# Designing a minibinder for an Okeania aspartic protease

The target is a Clan AA aspartic protease from an unclassified Okeania, possibly a single domain of it.

Target sequence: MINYSVKINGKGPFLFLLDTGADLMVLSRNLANELRVDIANAEKIDVLGFCGTEIARKTKLDTVSLQQYEVSQLDGVIIDNQILDLIGIDGIVGQNFLSRYQQHWRFDKSNKLGFPETGSLLLTPLEND

Starting binder: MEKMKKKTIKFIDEDGDKIKIIIITKGNYITIFIFLEKKDGNMFLAIFIIKIDKDKKEADVETKFATIPVKDGERYILGIKTSKYKIKLN

The two are predicted to dock like this:
């Protein structure tokens, strides 16, 4: 069974969106506050959010774990708007985590509910060549 | 200045599934979140990100879909496939 629970700085599980189109780890404002990340002094950066280009704040996460893998000192951003909090999602796992591994995406056909393909992600170690 | 407007629609369909739709508009973007919770507790999330170009009468649409299953009392989001396409407006 594939475990999709995300832990940040040893805390969790958190509900994260696994998104092929995200470059960096993304934290909601609520999660950043729960982790006591310094938002006020963080450097601002432009990111493309769900509603266009937004200003986010840079952070560095002590640890991020997903499945059996853990990455230390991983860059992330905090989205200051409340969209992630509004939809009840704690964050987004970005390619700066995912690209450290082989990514085995599987996308299923749409079901009777009319939604396009959804599927699974299995991470395996990169091959040493 | 660009202001974010939100509309939320909730209902229960004929099968008893709980549906929540959140529509956010900001500038040339319309973003729609659709949550569907089945009676067994499994959930689906669809995200439609629509960027309208009124001068070209076009829209860029990005779609993201996730399954949020319930297993042993836990929830987590499975991976999402992002699809992009362009439509003509008239």
């Amino acid at each position: 069974m594939i475990n999709y629970s995300v832990k940040i700085n040893g805390k969790g599980p958190f509900l994260f969106l696994l998104d092929t189109g995200a470059d960096l780890m993304v934290l909601s404002r609520n999660l950043a506050n729960e982790l006591r990340v310094d938002i006020a002094n963080a450097e601002k950066i432009d990111v493309l959010g769900f509603c266009g280009t937004e200003i986010a704040r840079k952070t560095k996460l002590d640890t991020v774990s997903l499945q059996q893998y853990e990455v230390s000192q991983l860059d992330g951003v905090i989205i200051d708007n409340q969209i992630l909090d509004l939809i009840g999602i704690d964050g987004i796992v970005g390619q700066n985590f995912l690209s450290r591994y082989q990514q085995h995406w599987r996308f299923d056909k749409s079901n009777k509910l009319g939604f396009p393909e959804t599927g699974s992600l299995l991470l395996t170690p990169l091959e040493n060549d | 200045m660009e202001k974010m407007k939100k509309k939320t629609i909730k209902f229960i369909d004929e099968d008893g599934d709980k549906i929540k739709i959140i529509i956010i508009t900001k500038g040339n973007y319309i973003t729609i979140f659709i949550f569907l919770e089945k009676k067994d507790g499994n959930m689906f999330l669809a995200i439609f990100i629509i960027k309208i170009d009124k001068d070209k009468k076009e829209a860029d649409v990005e779609t993201k879909f996730a399954t949020i299953p319930v297993k042993d009392g836990e929830r987590y989001i499975l991976g999402i496939k992002t699809s992009k396409y362009k439509i003509k407006l008239n």

All structures and outcomes here are computed predictions, untested by experiment.

## Mutant 1: F44Y

Binder Phe44, on strand 4, packs against the target's loop residue Phe115. What does adding a hydroxyl do?

Result: Predicted binding is about the same, so the starting design remains the reference. Tyr44 keeps target Phe115 and reaches Glu117, while binder Lys64 and Thr82 lose contacts with target Asp19. These changes may offset each other.

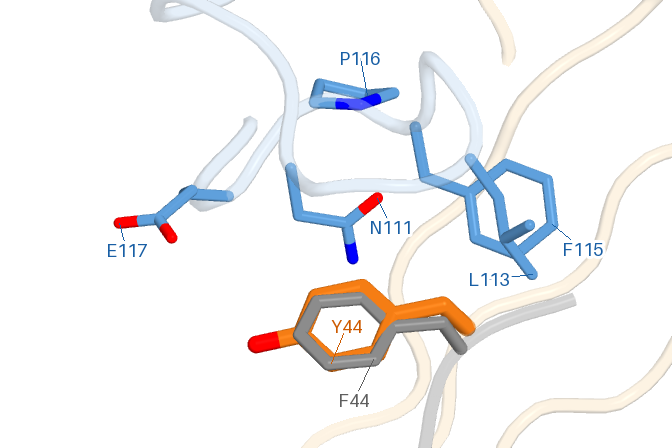
F44Y near target Phe115 and Glu117, with the old side chain gray, the new one orange and target residues blue. Only one of the repeated predictions is pictured each time, with dashes for its possible hydrogen bonds; the text follows the consensus of the predictions, so the two can differ.

## Mutant 2: Y29N + F65N + I80A

Binder Tyr29 (strand 3) touches target Cys51 and Gly52, and Phe65 (strand 5) touches Phe115 and Pro116. Binder loop residue Ile80 meets target Leu17 and forms a backbone hydrogen bond with Leu18. How do three smaller side chains fare?

Result: Predicted binding hardly moves, and the reference stays. Asn29 retains target Cys51, Asn65 keeps both partners, and Ala80 only grazes the target. A new hydrogen bond from binder Lys26 to the target's Thr53 backbone may compensate for lost packing.

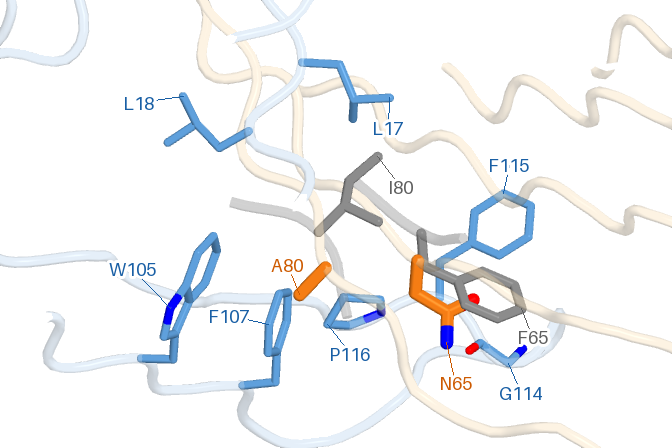
I80A and F65N near target Leu17, Leu18, Phe115 and Pro116.

## Mutant 3: A46L + E74N + I77L

Binder Ala46 (strand 4) touches target Phe115, Glu74 (loop) has no steady partner, and Ile77 (strand 6) lies against target Leu15, Phe16 and Leu17. What do these replacements do?

Result: The reference stands, with predicted binding essentially unchanged. Leu46 keeps target Phe115, and Asn74 brushes Ser5. Leu77 packs against target Leu17 and Ile89 and forms backbone hydrogen bonds with Phe16 and Leu18. Contacts lost by binder Ile34 and Lys64 may cancel those gains.

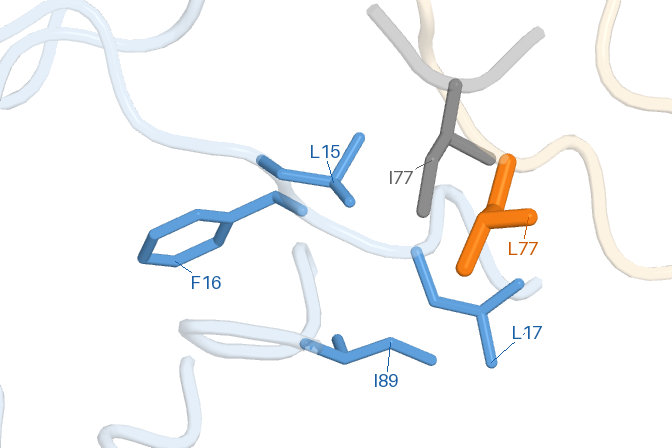
I77L beside target Leu15, Phe16, Leu17 and Ile89.

## Mutant 4: F33Y

Binder Phe33, on strand 3, contacts target Phe50 and the helix residues Ile83 and Ile87. What happens when this ring gains a hydroxyl?

Result: Predicted binding is weaker, and the edit is dropped. The binder cannot be placed reliably, so its new contacts are unknown. Plausibly, this nonpolar patch offers the hydroxyl no hydrogen-bond partner.

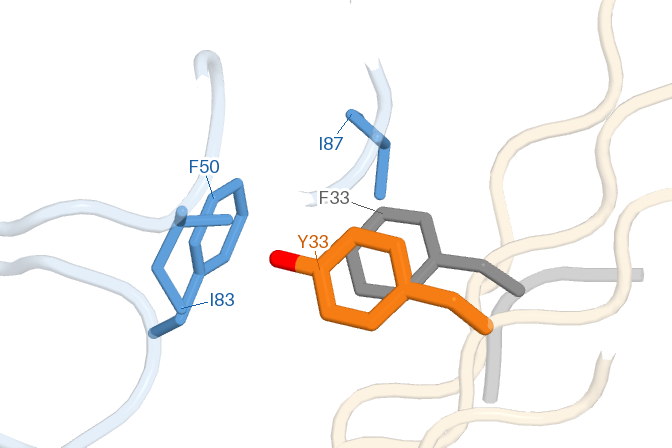
F33Y with target Phe50, Ile83 and Ile87.

## Mutant 5: T31P + F44Y + Y76V

Binder Thr31 (strand 3) touches target Phe50 and Cys51 and hydrogen-bonds to the Phe50 backbone. Binder Phe44 meets target Phe115, while Tyr76 (strand 6) only skims Tyr4 and Leu15. How does this combination compare?

Result: Predicted binding is stronger, and this mutant becomes the reference. Pro31 keeps the packing without the hydrogen bond. Tyr44 bonds to the target's Glu117 backbone, and Val76 settles against target Tyr4 and Leu18. Binder Ile77 gains backbone hydrogen bonds with target Phe16 and Leu18, suggesting closer strand pairing. F44Y alone was neutral, so the gain probably needs at least one of the other edits.

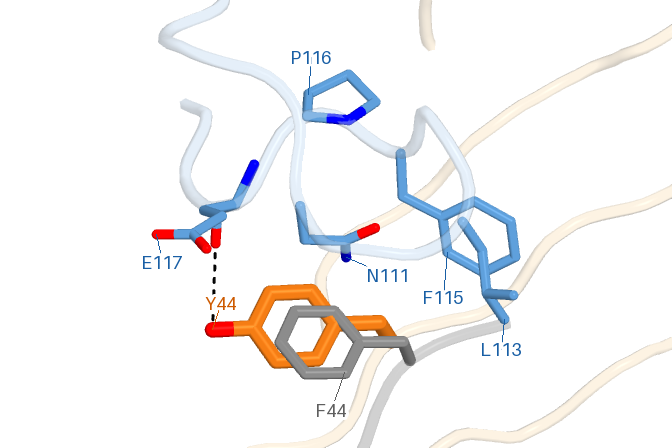
F44Y near target Phe115, Pro116 and Glu117.

## Mutant 6: V70E

Binder Val70 sits in a loop without steady target contact. Does a negative charge here matter?

Result: The edit gives stronger predicted binding and joins the reference. Glu70 has no steady partner either. Elsewhere, binder Ile80 gains target Pro116 and binder Ile47 loses target Phe50. The contacts do not explain the improvement.

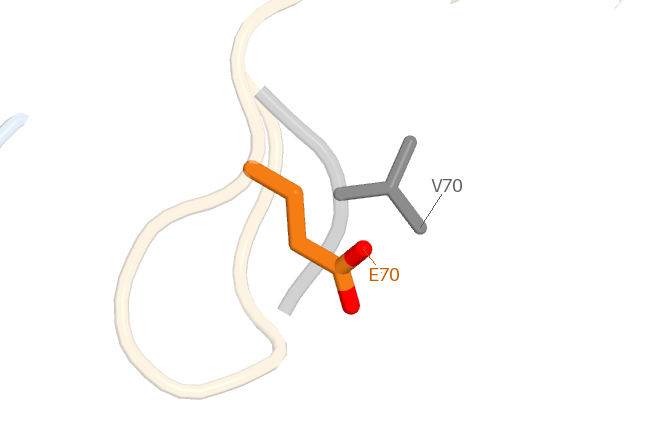
V70E, with no target residue close enough to be drawn.

## Mutant 7: T67Y

Binder Thr67, on strand 5, rests against target Pro116. What does a large aromatic side chain do here?

Result: Predicted binding stays level, and Thr67 is kept. Tyr67 reaches target Thr118 and Gly119 instead, while binder Leu78 loses Gly119. The ring appears to trade one set of contacts for another.

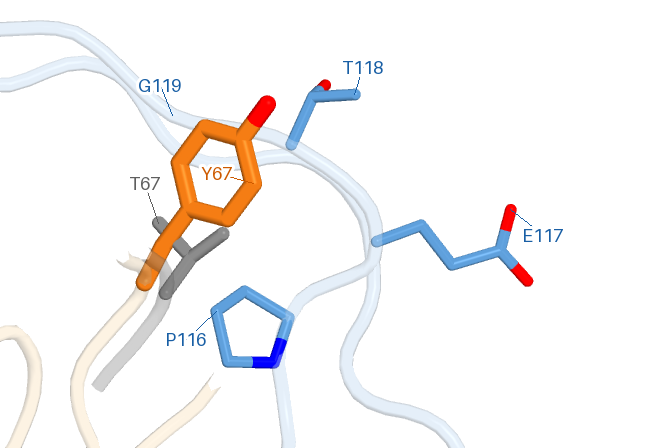
T67Y along target Pro116, Glu117, Thr118 and Gly119.

## Mutant 8: F65Y + T67P + L78V

Binder Phe65 touches target Phe115, and Thr67 touches Pro116. Binder Leu78 (strand 6) spans target Leu18, Gly119, Ser120 and Leu121. What follows from changing all three?

Result: The reference stays, because predicted binding weakens. Tyr65 touches target Phe115 and Pro116, Pro67 shifts to Thr118, and the shorter Val78 loses both target leucines. Reduced hydrophobic packing could be responsible, as could proline disturbing a strand; the edits are not separated.

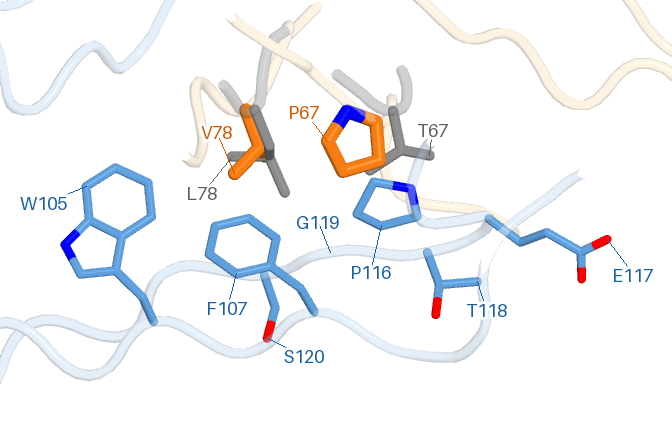
L78V and T67P near target Phe107, Thr118, Gly119 and Ser120.

## Mutant 9: K6V + A66Y

Binder Lys6 (strand 1) packs against the target's helix residue Leu86, and Ala66 (strand 5) scarcely reaches target Phe115. What comes of shrinking one and enlarging the other?

Result: Predicted binding strengthens, making this the new reference. Val6 only grazes target Leu86. Tyr66 packs against target Leu17 and Asp19 and hydrogen-bonds to Asp19, while binder Leu36 and Ile47 gain contacts with target Phe115 and Phe50, respectively. Tyrosine's ring and hydroxyl plausibly suit this mixed nonpolar and acidic surface, though neither edit is tested alone.

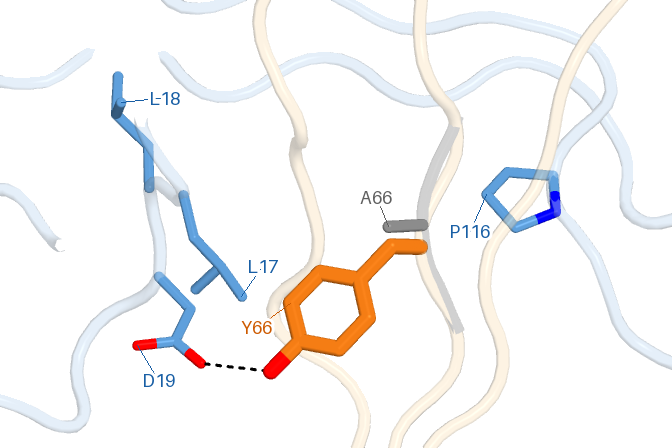
A66Y beside target Leu17, Leu18 and Asp19.

## Mutant 10: F65Y + V76H

Binder Phe65 contacts target Phe115, and Val76 contacts target Tyr4 and Leu18. How do more polar side chains fare?

Result: This pair weakens predicted binding and is discarded. Tyr65 touches target Gly114 and Phe115. His76 keeps target Tyr4 but swaps Leu18 for Ser5, which binder Glu74 stops packing against. Histidine may suit this spot less than valine, but F65Y also appears in mutant 8 and could contribute to both declines.

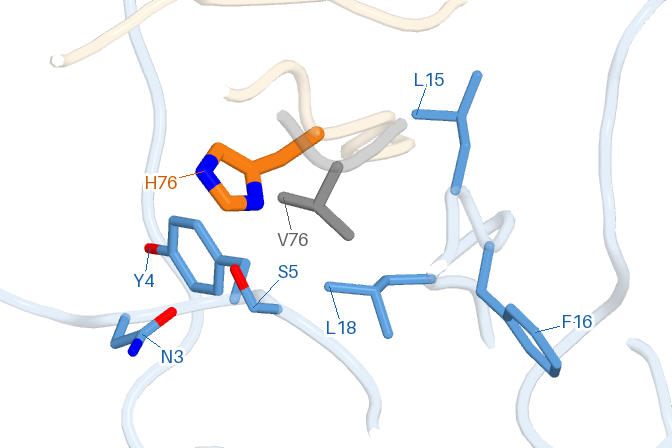
V76H near target Tyr4, Ser5 and Leu18.

## Mutant 11: F33M + F65L + I80L

Binder Phe33 touches target Phe50, Ile83 and Ile87, Phe65 touches Phe115, and Ile80 now touches Trp105 and Phe107. What happens with different hydrophobic side chains?

Result: Predicted binding is far weaker, and the reference is retained. Met33 loses target Ile83, Leu65 keeps Phe115, and Leu80 exchanges Trp105 for Pro116. Shape seems to matter as well as hydrophobicity, although no single edit can be blamed.

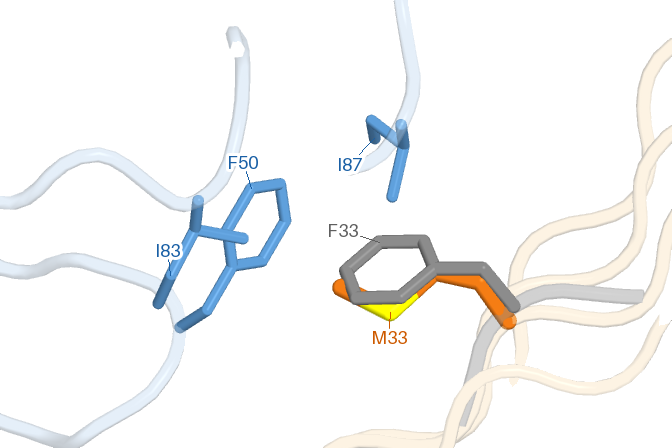
F33M with target Phe50, Ile83 and Ile87.

## Mutant 12: V6W + F33I

Binder Val6 lightly touches target Leu86, while Phe33 bridges target Phe50, Ile83 and Ile87. What is the effect of adding a ring at one position and removing it at the other?

Result: Predicted binding drops sharply, so neither edit is kept. Trp6 packs against target Leu86, as do binder Ile22 and Ile24. Ile33 reaches only target Ile87, and binder Ile47 loses target Phe50. Extra helix packing apparently cannot replace the bridge, though Trp6 may carry its own cost.

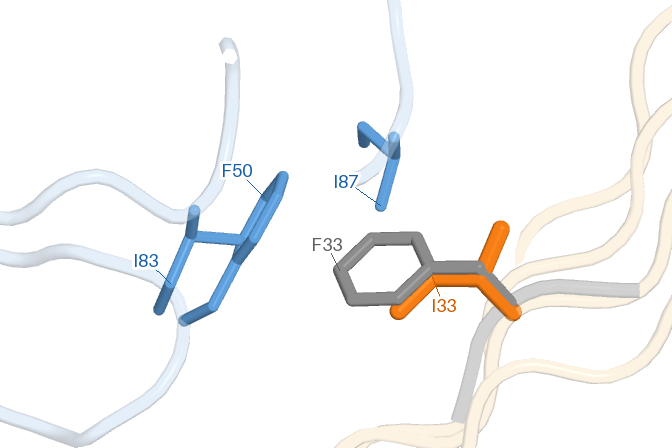
F33I with target Phe50, Ile83 and Ile87.

## Mutant 13: F33N + F35I

Binder Phe33 covers the same three target residues, and its strand neighbor Phe35 shares target Ile87. How does the binder fare with asparagine and isoleucine here?

Result: Much weaker binding is predicted, and the reference holds. Both new residues touch only target Ile87. Farther away, binder Tyr66, Pro69 and Glu74 lose packing contacts. A small polar residue at position 33 probably leaves the hydrophobic patch poorly covered, and F35I may add to the loss.

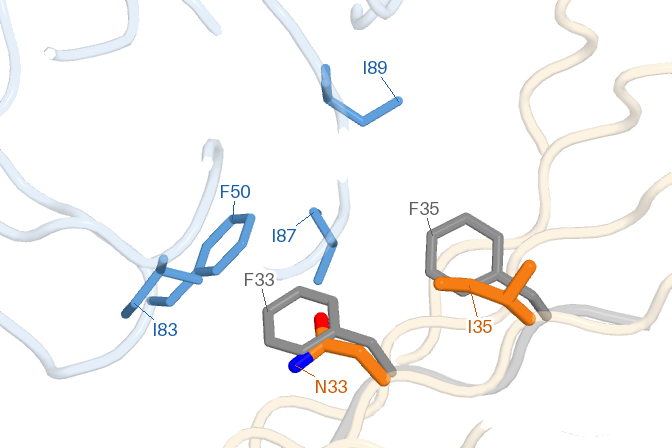
F33N and F35I near target Phe50, Ile83, Ile87 and Ile89.

## Mutant 14: L45R + K71R + G79R

Binder Leu45 (strand 4) skims target Ile89 and Phe115. In the binder's loops, Lys71 touches target Met1, and Gly79 forms a backbone hydrogen bond with target Leu18. What do three arginines do?

Result: Predicted binding weakens greatly, and the mutant is set aside. The binder shifts position. Arg45 touches target Met1 and Leu17 and hydrogen-bonds to Asn3, while Arg71 and Arg79 have no steady partners. Binder Asp13 and Asp15 gain salt bridges with target Lys112, but Phe35, Tyr66 and Thr67 lose packing. Bulky charges may disrupt the fit, perhaps where glycine allowed a close backbone approach.

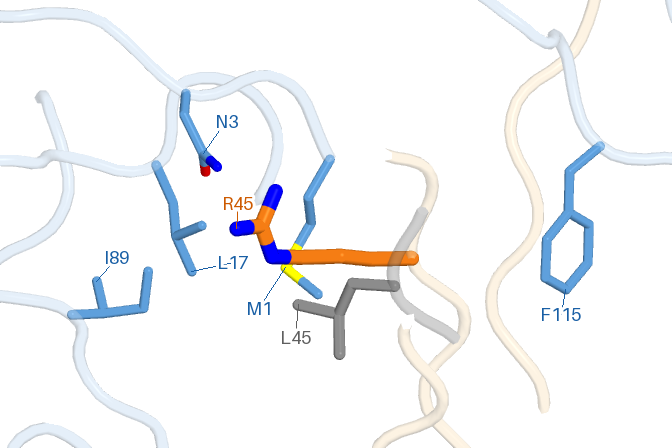
L45R near target Met1, Asn3, Leu17, Ile89 and Phe115.

## Mutant 15: Y29R

Binder Tyr29 lies against the target's loop residues Cys51 and Gly52. How does arginine compare?

Result: Predicted binding weakens, so Tyr29 stays. Arg29 retains target Cys51 but loses Gly52. Asn29 did likewise in mutant 2 with no net penalty, although other edits accompanied it. Arginine's charge or flexibility may therefore matter more than the missing contact.

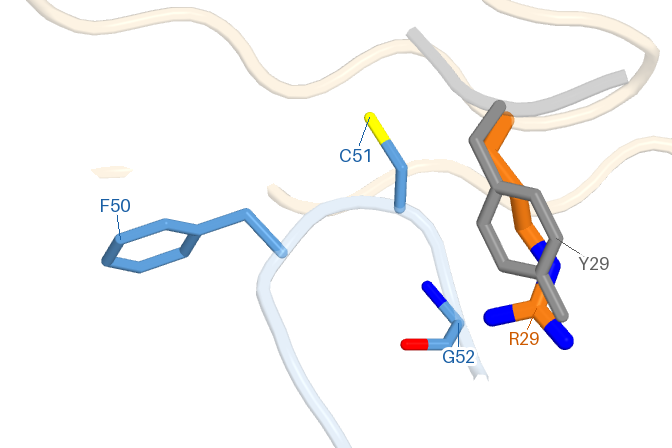
Y29R beside target Phe50, Cys51 and Gly52.

## Mutant 16: I80F

Binder Ile80 packs against the target's strand residues Trp105 and Phe107. What does a third aromatic ring do here?

Result: The edit yields weaker predicted binding and is not adopted. Phe80 keeps target Phe107 but leaves Trp105 for Phe115 and Pro116. Alanine was tolerated in mutant 2, on an earlier reference, so awkward bulk seems likelier than a strict need for isoleucine.

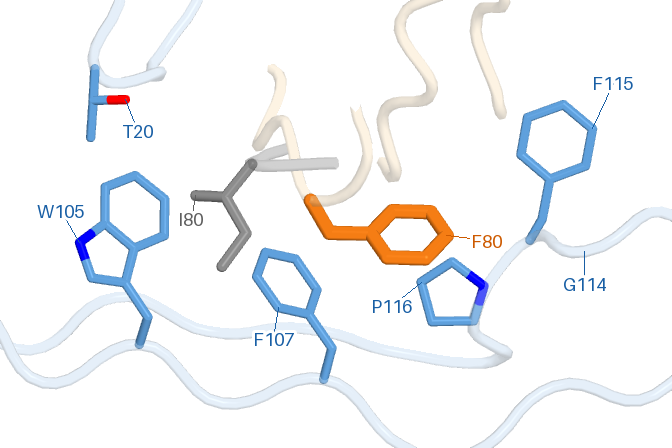
I80F among target Trp105, Phe107, Phe115 and Pro116.

## Mutant 17: E74F

Binder Glu74 now packs against target Ser5 and Pro13 and hydrogen-bonds to the Ser5 backbone. What happens with phenylalanine instead?

Result: Predicted binding is weaker, leaving the reference unchanged. Phe74 only brushes target Asn3, Tyr4 and Ser5. The ring probably cannot make up for the lost hydrogen bond. Polar Asn74 was tolerated in mutant 3, when the reference lacked that bond.

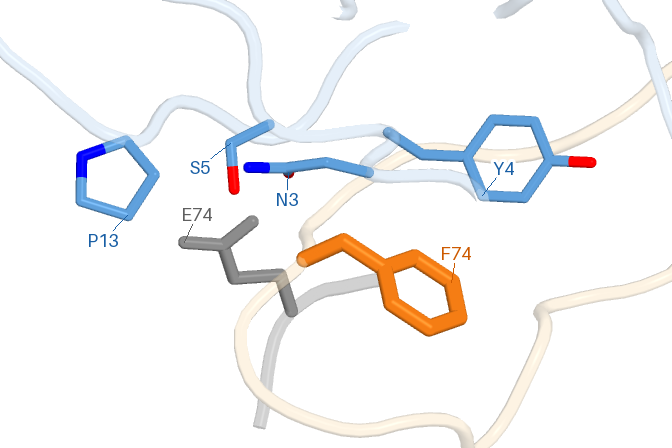
E74F near target Asn3, Tyr4, Ser5 and Pro13.

## What this target wants from a binder

The best design is mutant 9, carrying K6V + T31P + F44Y + A66Y + V70E + Y76V. Its interface is modelled with confidence, and its predicted binding is far stronger than the starting design's.

Final binder: MEKMKVKTIKFIDEDGDKIKIIIITKGNYIPIFIFLEKKDGNMYLAIFIIKIDKDKKEADVETKFYTIPEKDGERVILGIKTSKYKIKLN

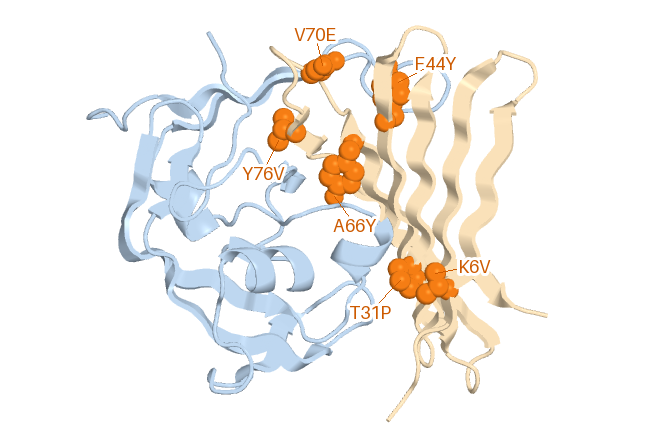
The final complex, with the target pale blue, the binder pale orange and side chains that differ from the start as orange spheres.

The predictions favor broad hydrophobic packing combined with backbone pairing. Binder Phe33 bridges target Phe50, Ile83 and Ile87, supported by Pro31, Phe35, Ile47 and Ile49. Every mutant replacing Phe33 has weaker predicted binding, although only F33Y tests the position alone.

Binder Ile77 and Gly79 hydrogen-bond to the backbone of the target strand spanning Phe16 to Leu18. Around them, the predictions favor aliphatic side chains: Val76 against target Tyr4 and Leu18, Leu78 against Leu18 and Phe107, and Ile80 against Trp105 and Phe107.

Binder Tyr44 and Phe65 cover target Phe115, and binder Tyr29 covers target Cys51 and Gly52. Polar groups appear to fit where they have partners: binder Tyr44 with target Glu117, Tyr66 with Asp19, and Glu74 with the Ser5 backbone. Binder Glu70 is also favored, for reasons that remain unclear.

The predictions disfavor a hydroxyl at binder position 33, arginine at 29, and phenylalanine at 74 or 80. Evidence from combined edits also argues against nonaromatic residues at 33, tyrosine at 65, histidine at 76, valine at 78, and arginines placed together at 45, 71 and 79.